Substitutions in a minibinder against RelE

The target is the addiction module toxin RelE from Pseudomonadota.

Target sequence: MSNFELAIHPGAEKEWSKLDGSIKRRFKEKLATERLINPRIAKDALRELPDCYKIKITTPQYRLIYHVNDQERILTILAVTTRDDVYDELRARLK

Starting binder sequence: MLTEEEKEEIVKEAFEIFEILAKNFMFLLQLGDNPEEAKELLEIFEKLMEKYMKEFKEKYEKNQ

The two are predicted to dock like this:
Amino acid sequence: MSNFELAIHPGAEKEWSKLDGSIKRRFKEKLATERLINPRIAKDALRELPDCYKIKITTPQYRLIYHVNDQERILTILAVTTRDDVYDELRARLK
Amino acid sequence: MLTEEEKEEIVKEAFEIFEILAKNFMFLLQLGDNPEEAKELLEIFEKLMEKYMKEFKEKYEKNQ
């Protein structure tokens, strides 16, 4: 049913490159085993941004934000951040 | 009993799924630089392949 292709915004790619390898691995596993198959997880939806969701890691604390395009079946990584208050930057990246 | 058209559609769906899995595997591999990460990523995709093959096989057998 859900079989989304993965993409990444250039800004998120820079943020990703700074991550420790163990953090990258945890995000890759979650993306591959869960979100690329079924990306619209209601509890992780961002209120202020349509079609955007988060993957949250708590030790250490990181958030991966992604956008879902159902028509093209693409999941785009928009940001990887330690903070929850990056909505203006996320909006700019969605343009 | 499956018709020829039903068989062809099941196989087409399997190839489409496997194509996307391969694209995502290559993409995630390119995001990592460590050989150890490549092995772990391969193990994840092997398990996904097994899961989808089981589902494909069940769909094929269920229609018999």

All structures and changes in binding here are computed predictions, not measurements.

Step 1. The binder takes L to F at position 31, E to G at 40 and Y to F at 52. L31 rests on target W16, E40 pairs with target R25, and Y52 grazes target S2 and I37. Put simply, these substitutions are predicted to make the binder stick far less tightly than the starting design, which remains the reference. No reliable bound structure emerges, so the loss cannot be traced to one substitution.

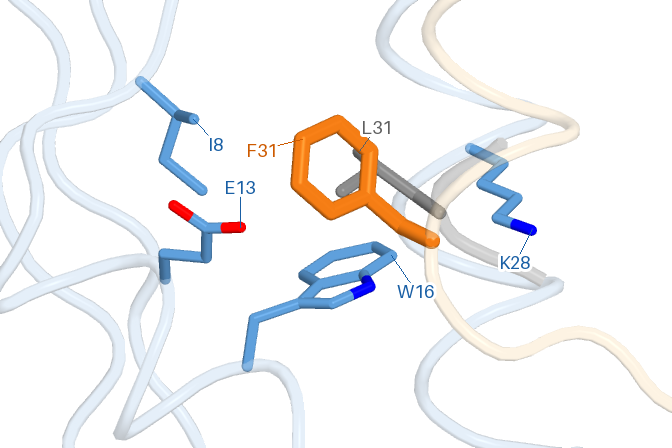
L to F at binder position 31, with the old side chain gray, the new one orange, and target I8, E13, W16 and K28 blue. In every panel, a dashed line is a polar contact in that particular model; a bond that most other predictions lack is treated as absent in the text.

Step 2. The substitutions are L to S at position 31, E to V at 37 and E to F at 40. L31 contacts target W16, while E37 and E40 form salt bridges with target K28 and R25, respectively. This mutant should bind far less avidly than the reference and is dropped. Its placement is uncertain, though removing a leucine and two acidic groups together plausibly costs both packing and charge attraction.

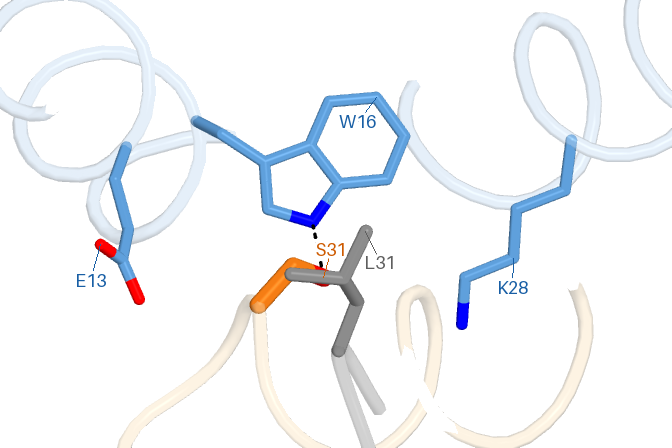
L to S at binder position 31, with target E13, W16 and K28.

Step 3. K to R at position 23 comes with E to Y at 37 and Y to M at 52. K23 skims target E5, E37 pairs with target K28, and Y52 skims target S2 and I37. The resulting binder should bind less avidly, so the reference stays. R23 forms a salt bridge with target E5, and M52 meets target M1. Y37 lies against target R25 and K28 and hydrogen-bonds to the E29 backbone. These gains may not repay the lost charge at 37.

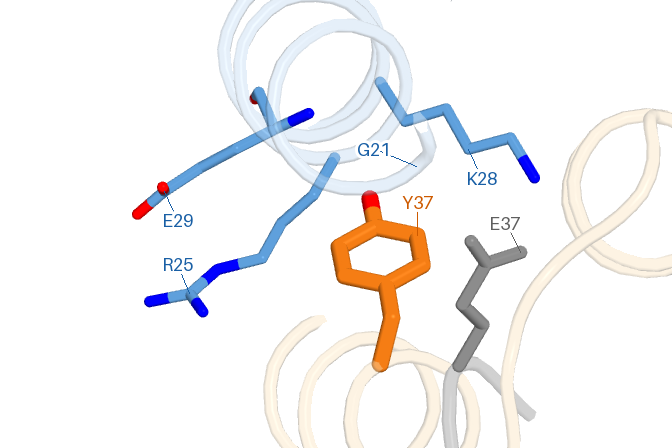
E to Y at binder position 37, with target G21, R25, K28 and E29.

Step 4. E to M at position 40 replaces a residue that lies against target R25 and forms a salt bridge with it. This sequence is predicted to bind more tightly and becomes the reference. M40 touches target R25 and E29, while binder E37, I44 and L48 gain packing against target K28, A32 and I37, respectively. Methionine probably suits the aliphatic stems of R25 and E29 without putting a negative charge beside the target's glutamate.

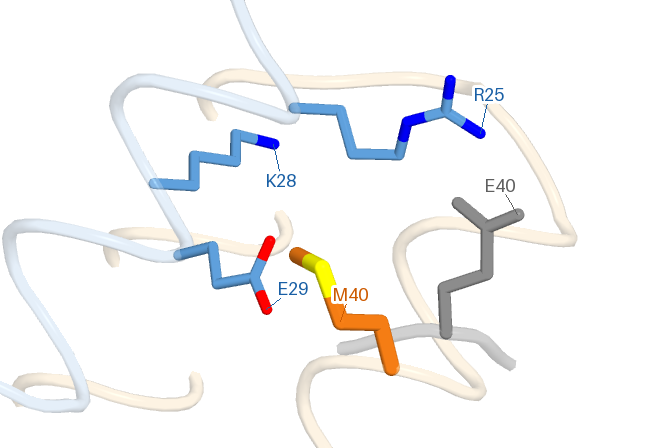
E to M at binder position 40, with target R25, K28 and E29.

Step 5. I to M at position 44 alters a residue on the binder's second helix that sits against target E29, A32 and T33. The substitution is expected to make the binder stick far less tightly and is discarded. M44 reaches the same residues, so the contacts do not explain the loss. Isoleucine's compact, branched shape may fit the target helix better.

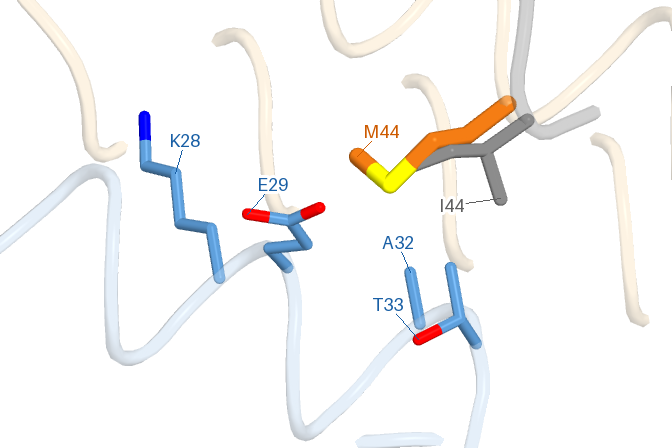
I to M at binder position 44, with target E29, A32 and T33.

Step 6. I to N at position 20 changes a residue on the binder's first helix that rests against target N3. The mutant should bind less avidly than the reference and is set aside. N20 hydrogen-bonds to both the backbone and side chain of target N3. These bonds probably do not offset the lost nonpolar packing and the cost of stripping water from an amide.

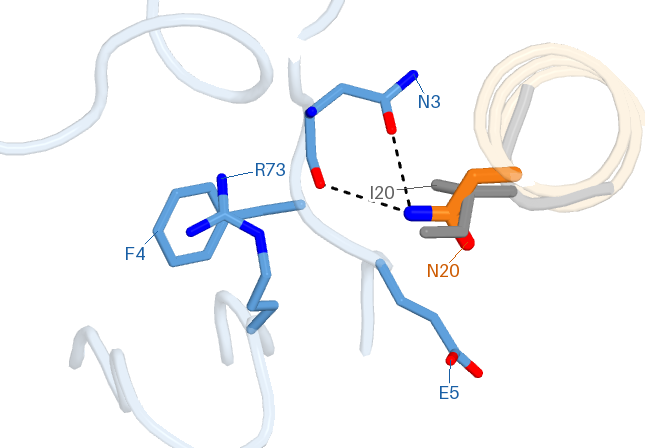
I to N at binder position 20, with target N3, F4, E5 and R73.

Step 7. I to L at position 17 reshapes a side chain that just reaches target M1. This binder should bind about as avidly as the reference, which stands. L17 settles against target N3, and binder F56 meets target M1. Such contacts near the target's chain end apparently add little.

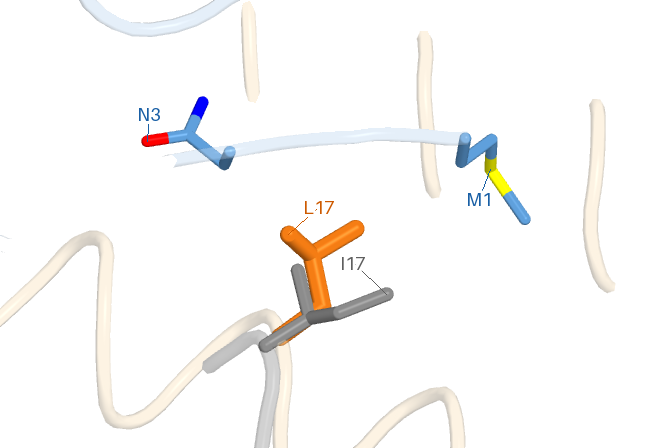
I to L at binder position 17, with target M1 and N3.

Step 8. I to E at position 20 puts a charge where isoleucine lies against target N3. The sequence is predicted to bind far more loosely and is not kept. E20 only grazes target M1, S2 and N3, and binder Y52 and E55 lose their packing against M1. As with asparagine, a polar group seems poorly suited here, and repulsion from nearby target E5 may add to the cost.

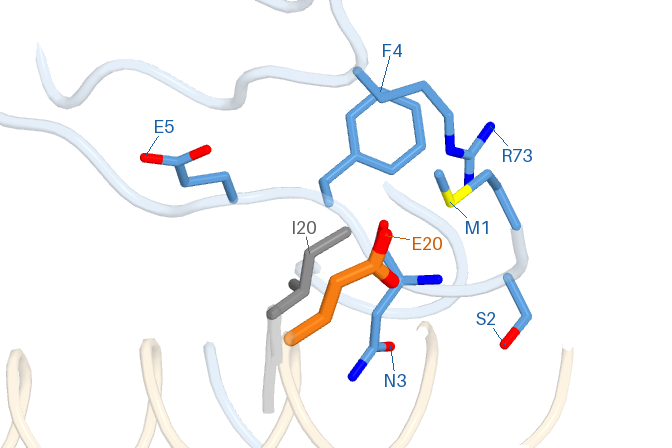
I to E at binder position 20, with target M1, S2, N3 and E5.

Step 9. This step combines N to M at position 24, F to Y at 27 and L to I at 28. N24 hydrogen-bonds to target N3 and the backbone of F4 and L6. F27 covers target L6, A7 and I8, and L28 contacts target L6 and K28. Together the substitutions are predicted to make the binder stick far less tightly, and none is kept. There is no dependable bound structure, but losing the N24 amide is one plausible cause.

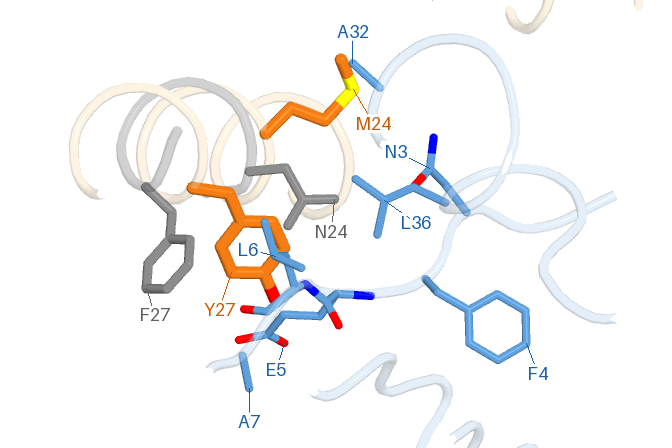
N to M at binder position 24 and F to Y at 27, overlaid on the earlier design's pose, with target N3 through A7, A32 and L36.

Step 10. N to Y at position 24 is tried alone. Besides making its hydrogen bonds, N24 fits against target E5 and L36. The mutant should bind far less avidly than the reference and is dropped. It cannot be placed reliably on the target. Asparagine's small amide can both donate and accept hydrogen bonds along the target backbone, an arrangement that probably neither tyrosine nor methionine reproduces.

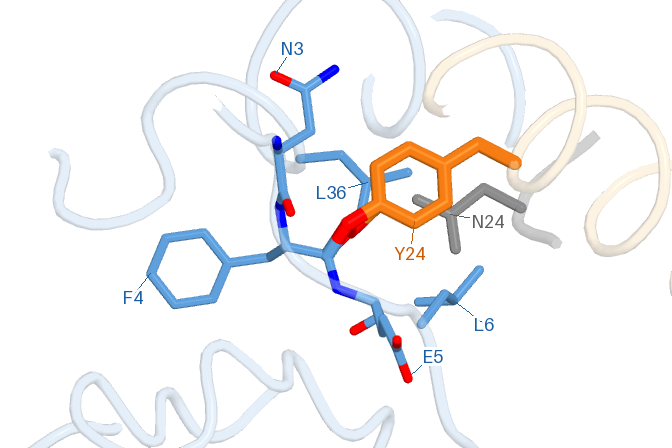
N to Y at binder position 24, with target N3, F4, E5, L6 and L36.

Step 11. The binder takes L to N at position 21, L to I at 31 and I to Q at 44. L21 skims target N3, L31 contacts target W16, and I44 covers target E29, A32 and T33. This binder should bind far less avidly, so the reference holds. N21 hydrogen-bonds to target N3, and I31 keeps target W16 and adds K28. Q44 retains only target T33, and binder M40 loses target R25. Poorer packing along the target helix is a likely contributor, though no substitution is isolated.

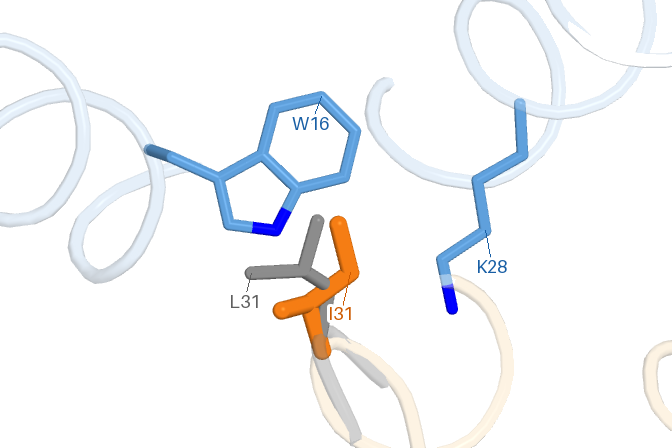
L to I at binder position 31, with target W16 and K28.

Step 12. Y to W at position 52 enlarges a ring that rests on target M1. The sequence is predicted to bind with roughly unchanged tightness, and the reference stays. W52 only brushes target M1, while binder K51 packs against that residue and binder E55 hydrogen-bonds to its backbone. The gains and loss may cancel.

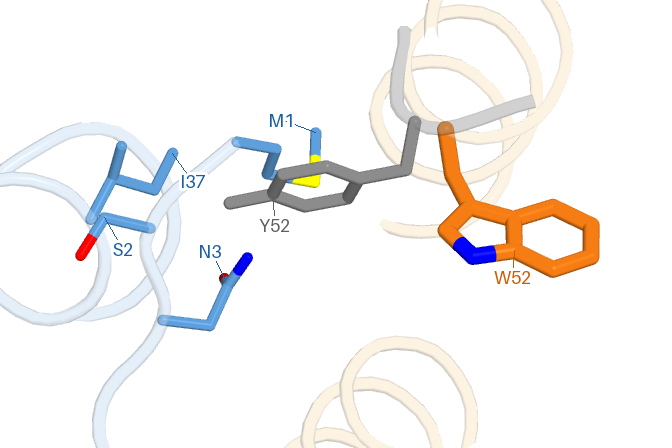
Y to W at binder position 52, with target M1, S2, N3 and I37.

Step 13. E to D at position 37 shortens the side chain that lies against target K28 and pairs with its charge. Put simply, this should make the binder stick more tightly, and the variant becomes the reference. D37 rests against target R25 and forms salt bridges with both R25 and K28. The shorter chain seems to hold its carboxylate where both basic residues can share it.

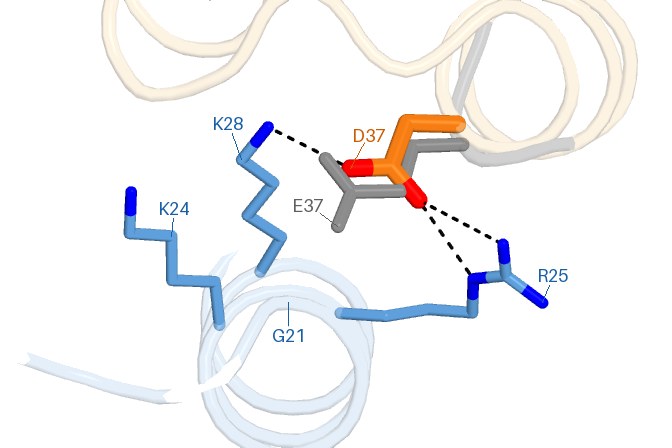
E to D at binder position 37, with target G21, K24, R25 and K28.

Step 14. E to D at position 16 shortens a residue in faint contact with target R73. The mutant should bind much as the reference does and is not carried forward. D16 has no persistent target contact, suggesting that the original one contributes little.

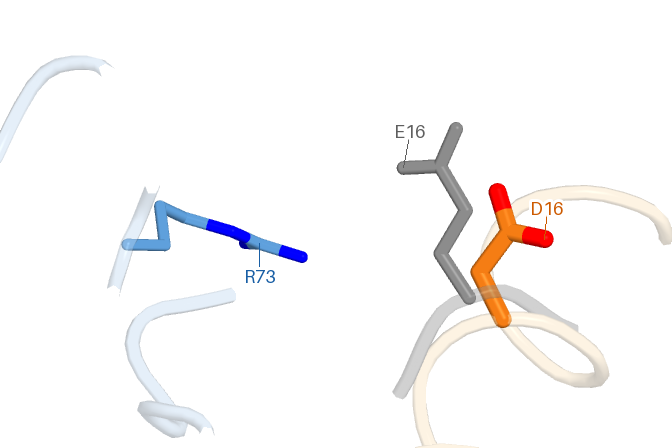
E to D at binder position 16, with target R73.

Step 15. The substitutions are I to S at position 17, F to L at 27 and F to Y at 45. In the reference, I17 touches target M1, F27 covers target L6, A7 and I8, and F45 has no lasting target contact. This binder should bind more avidly and becomes the reference, with all three substitutions. S17 grazes target S2, L27 rests on target L6, and Y45 lightly touches target N3, A32 and L36. Binder L21 and N24 gain packing against target N3 and L6, respectively. The first helix may seat better, but no single substitution can be credited.

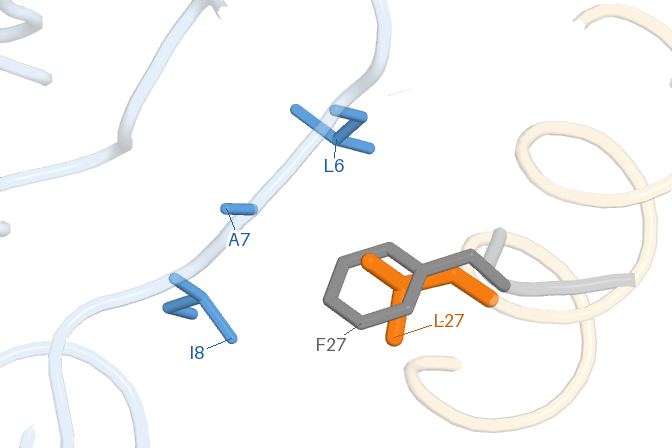
F to L at binder position 27, with target L6, A7 and I8.

Step 16. L to V at position 21 comes with L to P at 31 and I to L at 44. L21 contacts target N3, L31 target I8 and W16, and I44 target A32 and T33. The sequence is predicted to bind far more loosely and is discarded. V21 keeps its contact, P31 has no stable one, and L44 keeps only target T33. Binder D33 gains a salt bridge to target K28, but binder D37 and M40 lose their links to that lysine, and binder L48 loses target I37. Proline may distort the first helix, though its effect is not isolated.

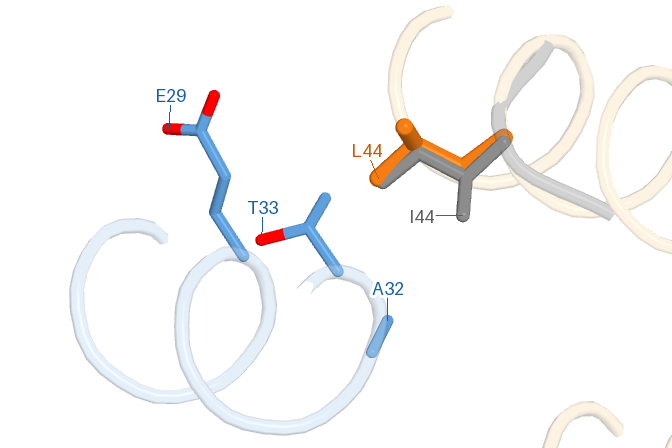
I to L at binder position 44, with target E29, A32 and T33.

Step 17. I to V at position 20 trims a side chain lying against target N3 and E5. The binder is expected to stick about as before, and the reference stands. V20 keeps both contacts, although binder Y52 loses its packing against target M1. A smaller branched, nonpolar residue appears sufficient here.

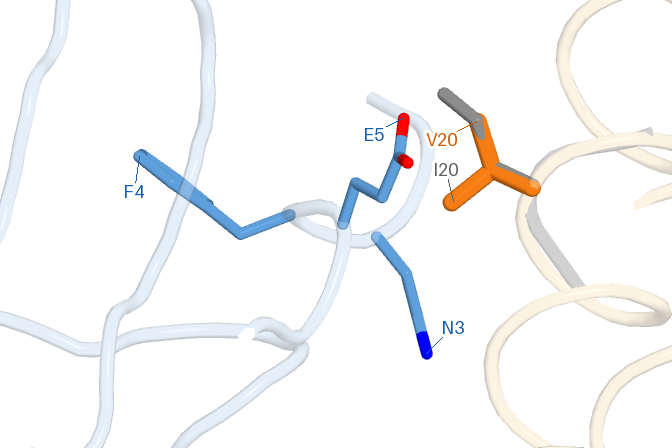
I to V at binder position 20, with target N3, F4 and E5.

Step 18. N to D at position 34 adds a charge in the binder's loop, where asparagine just reaches target R25. The mutant should bind about as the reference does and is not adopted. D34 forms a salt bridge with target R25, while binder L48 and Y52 lose packing against target I37 and M1, respectively. Those losses may offset the new bridge.

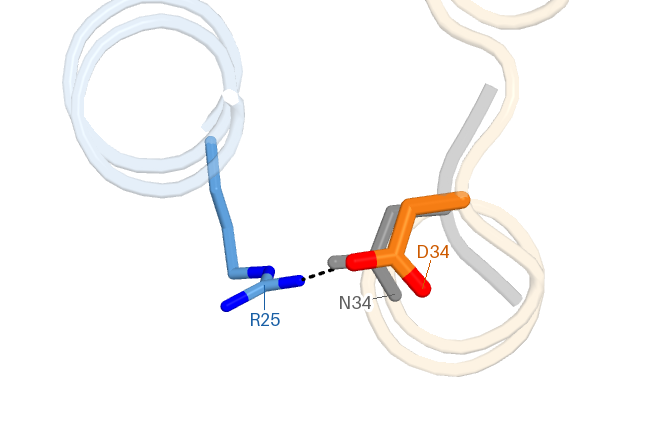
N to D at binder position 34, with target R25.

The best design overall comes from step 15 and is predicted to bind far more tightly than the start, with a confidently modelled interface. It carries I to S at position 17, F to L at 27, E to D at 37, E to M at 40 and F to Y at 45.

Final binder sequence: MLTEEEKEEIVKEAFESFEILAKNFMLLLQLGDNPEDAKMLLEIYEKLMEKYMKEFKEKYEKNQ

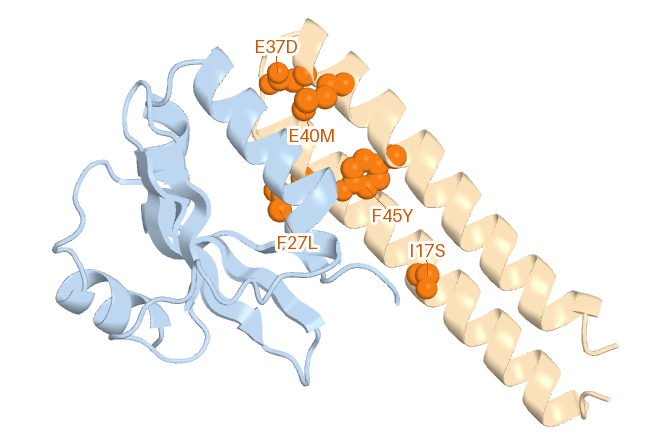
The whole final complex, with the target pale blue, the binder pale orange and the side chains that differ from the start as orange spheres.

On the binder's first helix, the predictions favor asparagine at 24, hydrogen-bonded to the backbone of target F4 and L6, with nonpolar residues around it. Isoleucine or valine suits position 20, against target N3 and E5, and leucines at 21, 27, 28 and 31 together cover target N3, L6, I8, W16 and K28. On the second helix, they favor aspartate at 37 to pair with target R25 and K28, methionine at 40 along target R25, K28 and E29, and isoleucine at 44 against target A32 and T33. Binder L48 meets target I37, and position 52, near the target's N terminus, accepts tyrosine or tryptophan.

The predictions disfavor polar residues at 20, tyrosine at 24 and methionine at 44. Every variant replacing binder L31 is also predicted to bind far more weakly, though each carries other substitutions. Extra hydrogen bonds or salt bridges do not reliably improve predicted binding, particularly when they come at the expense of existing packing.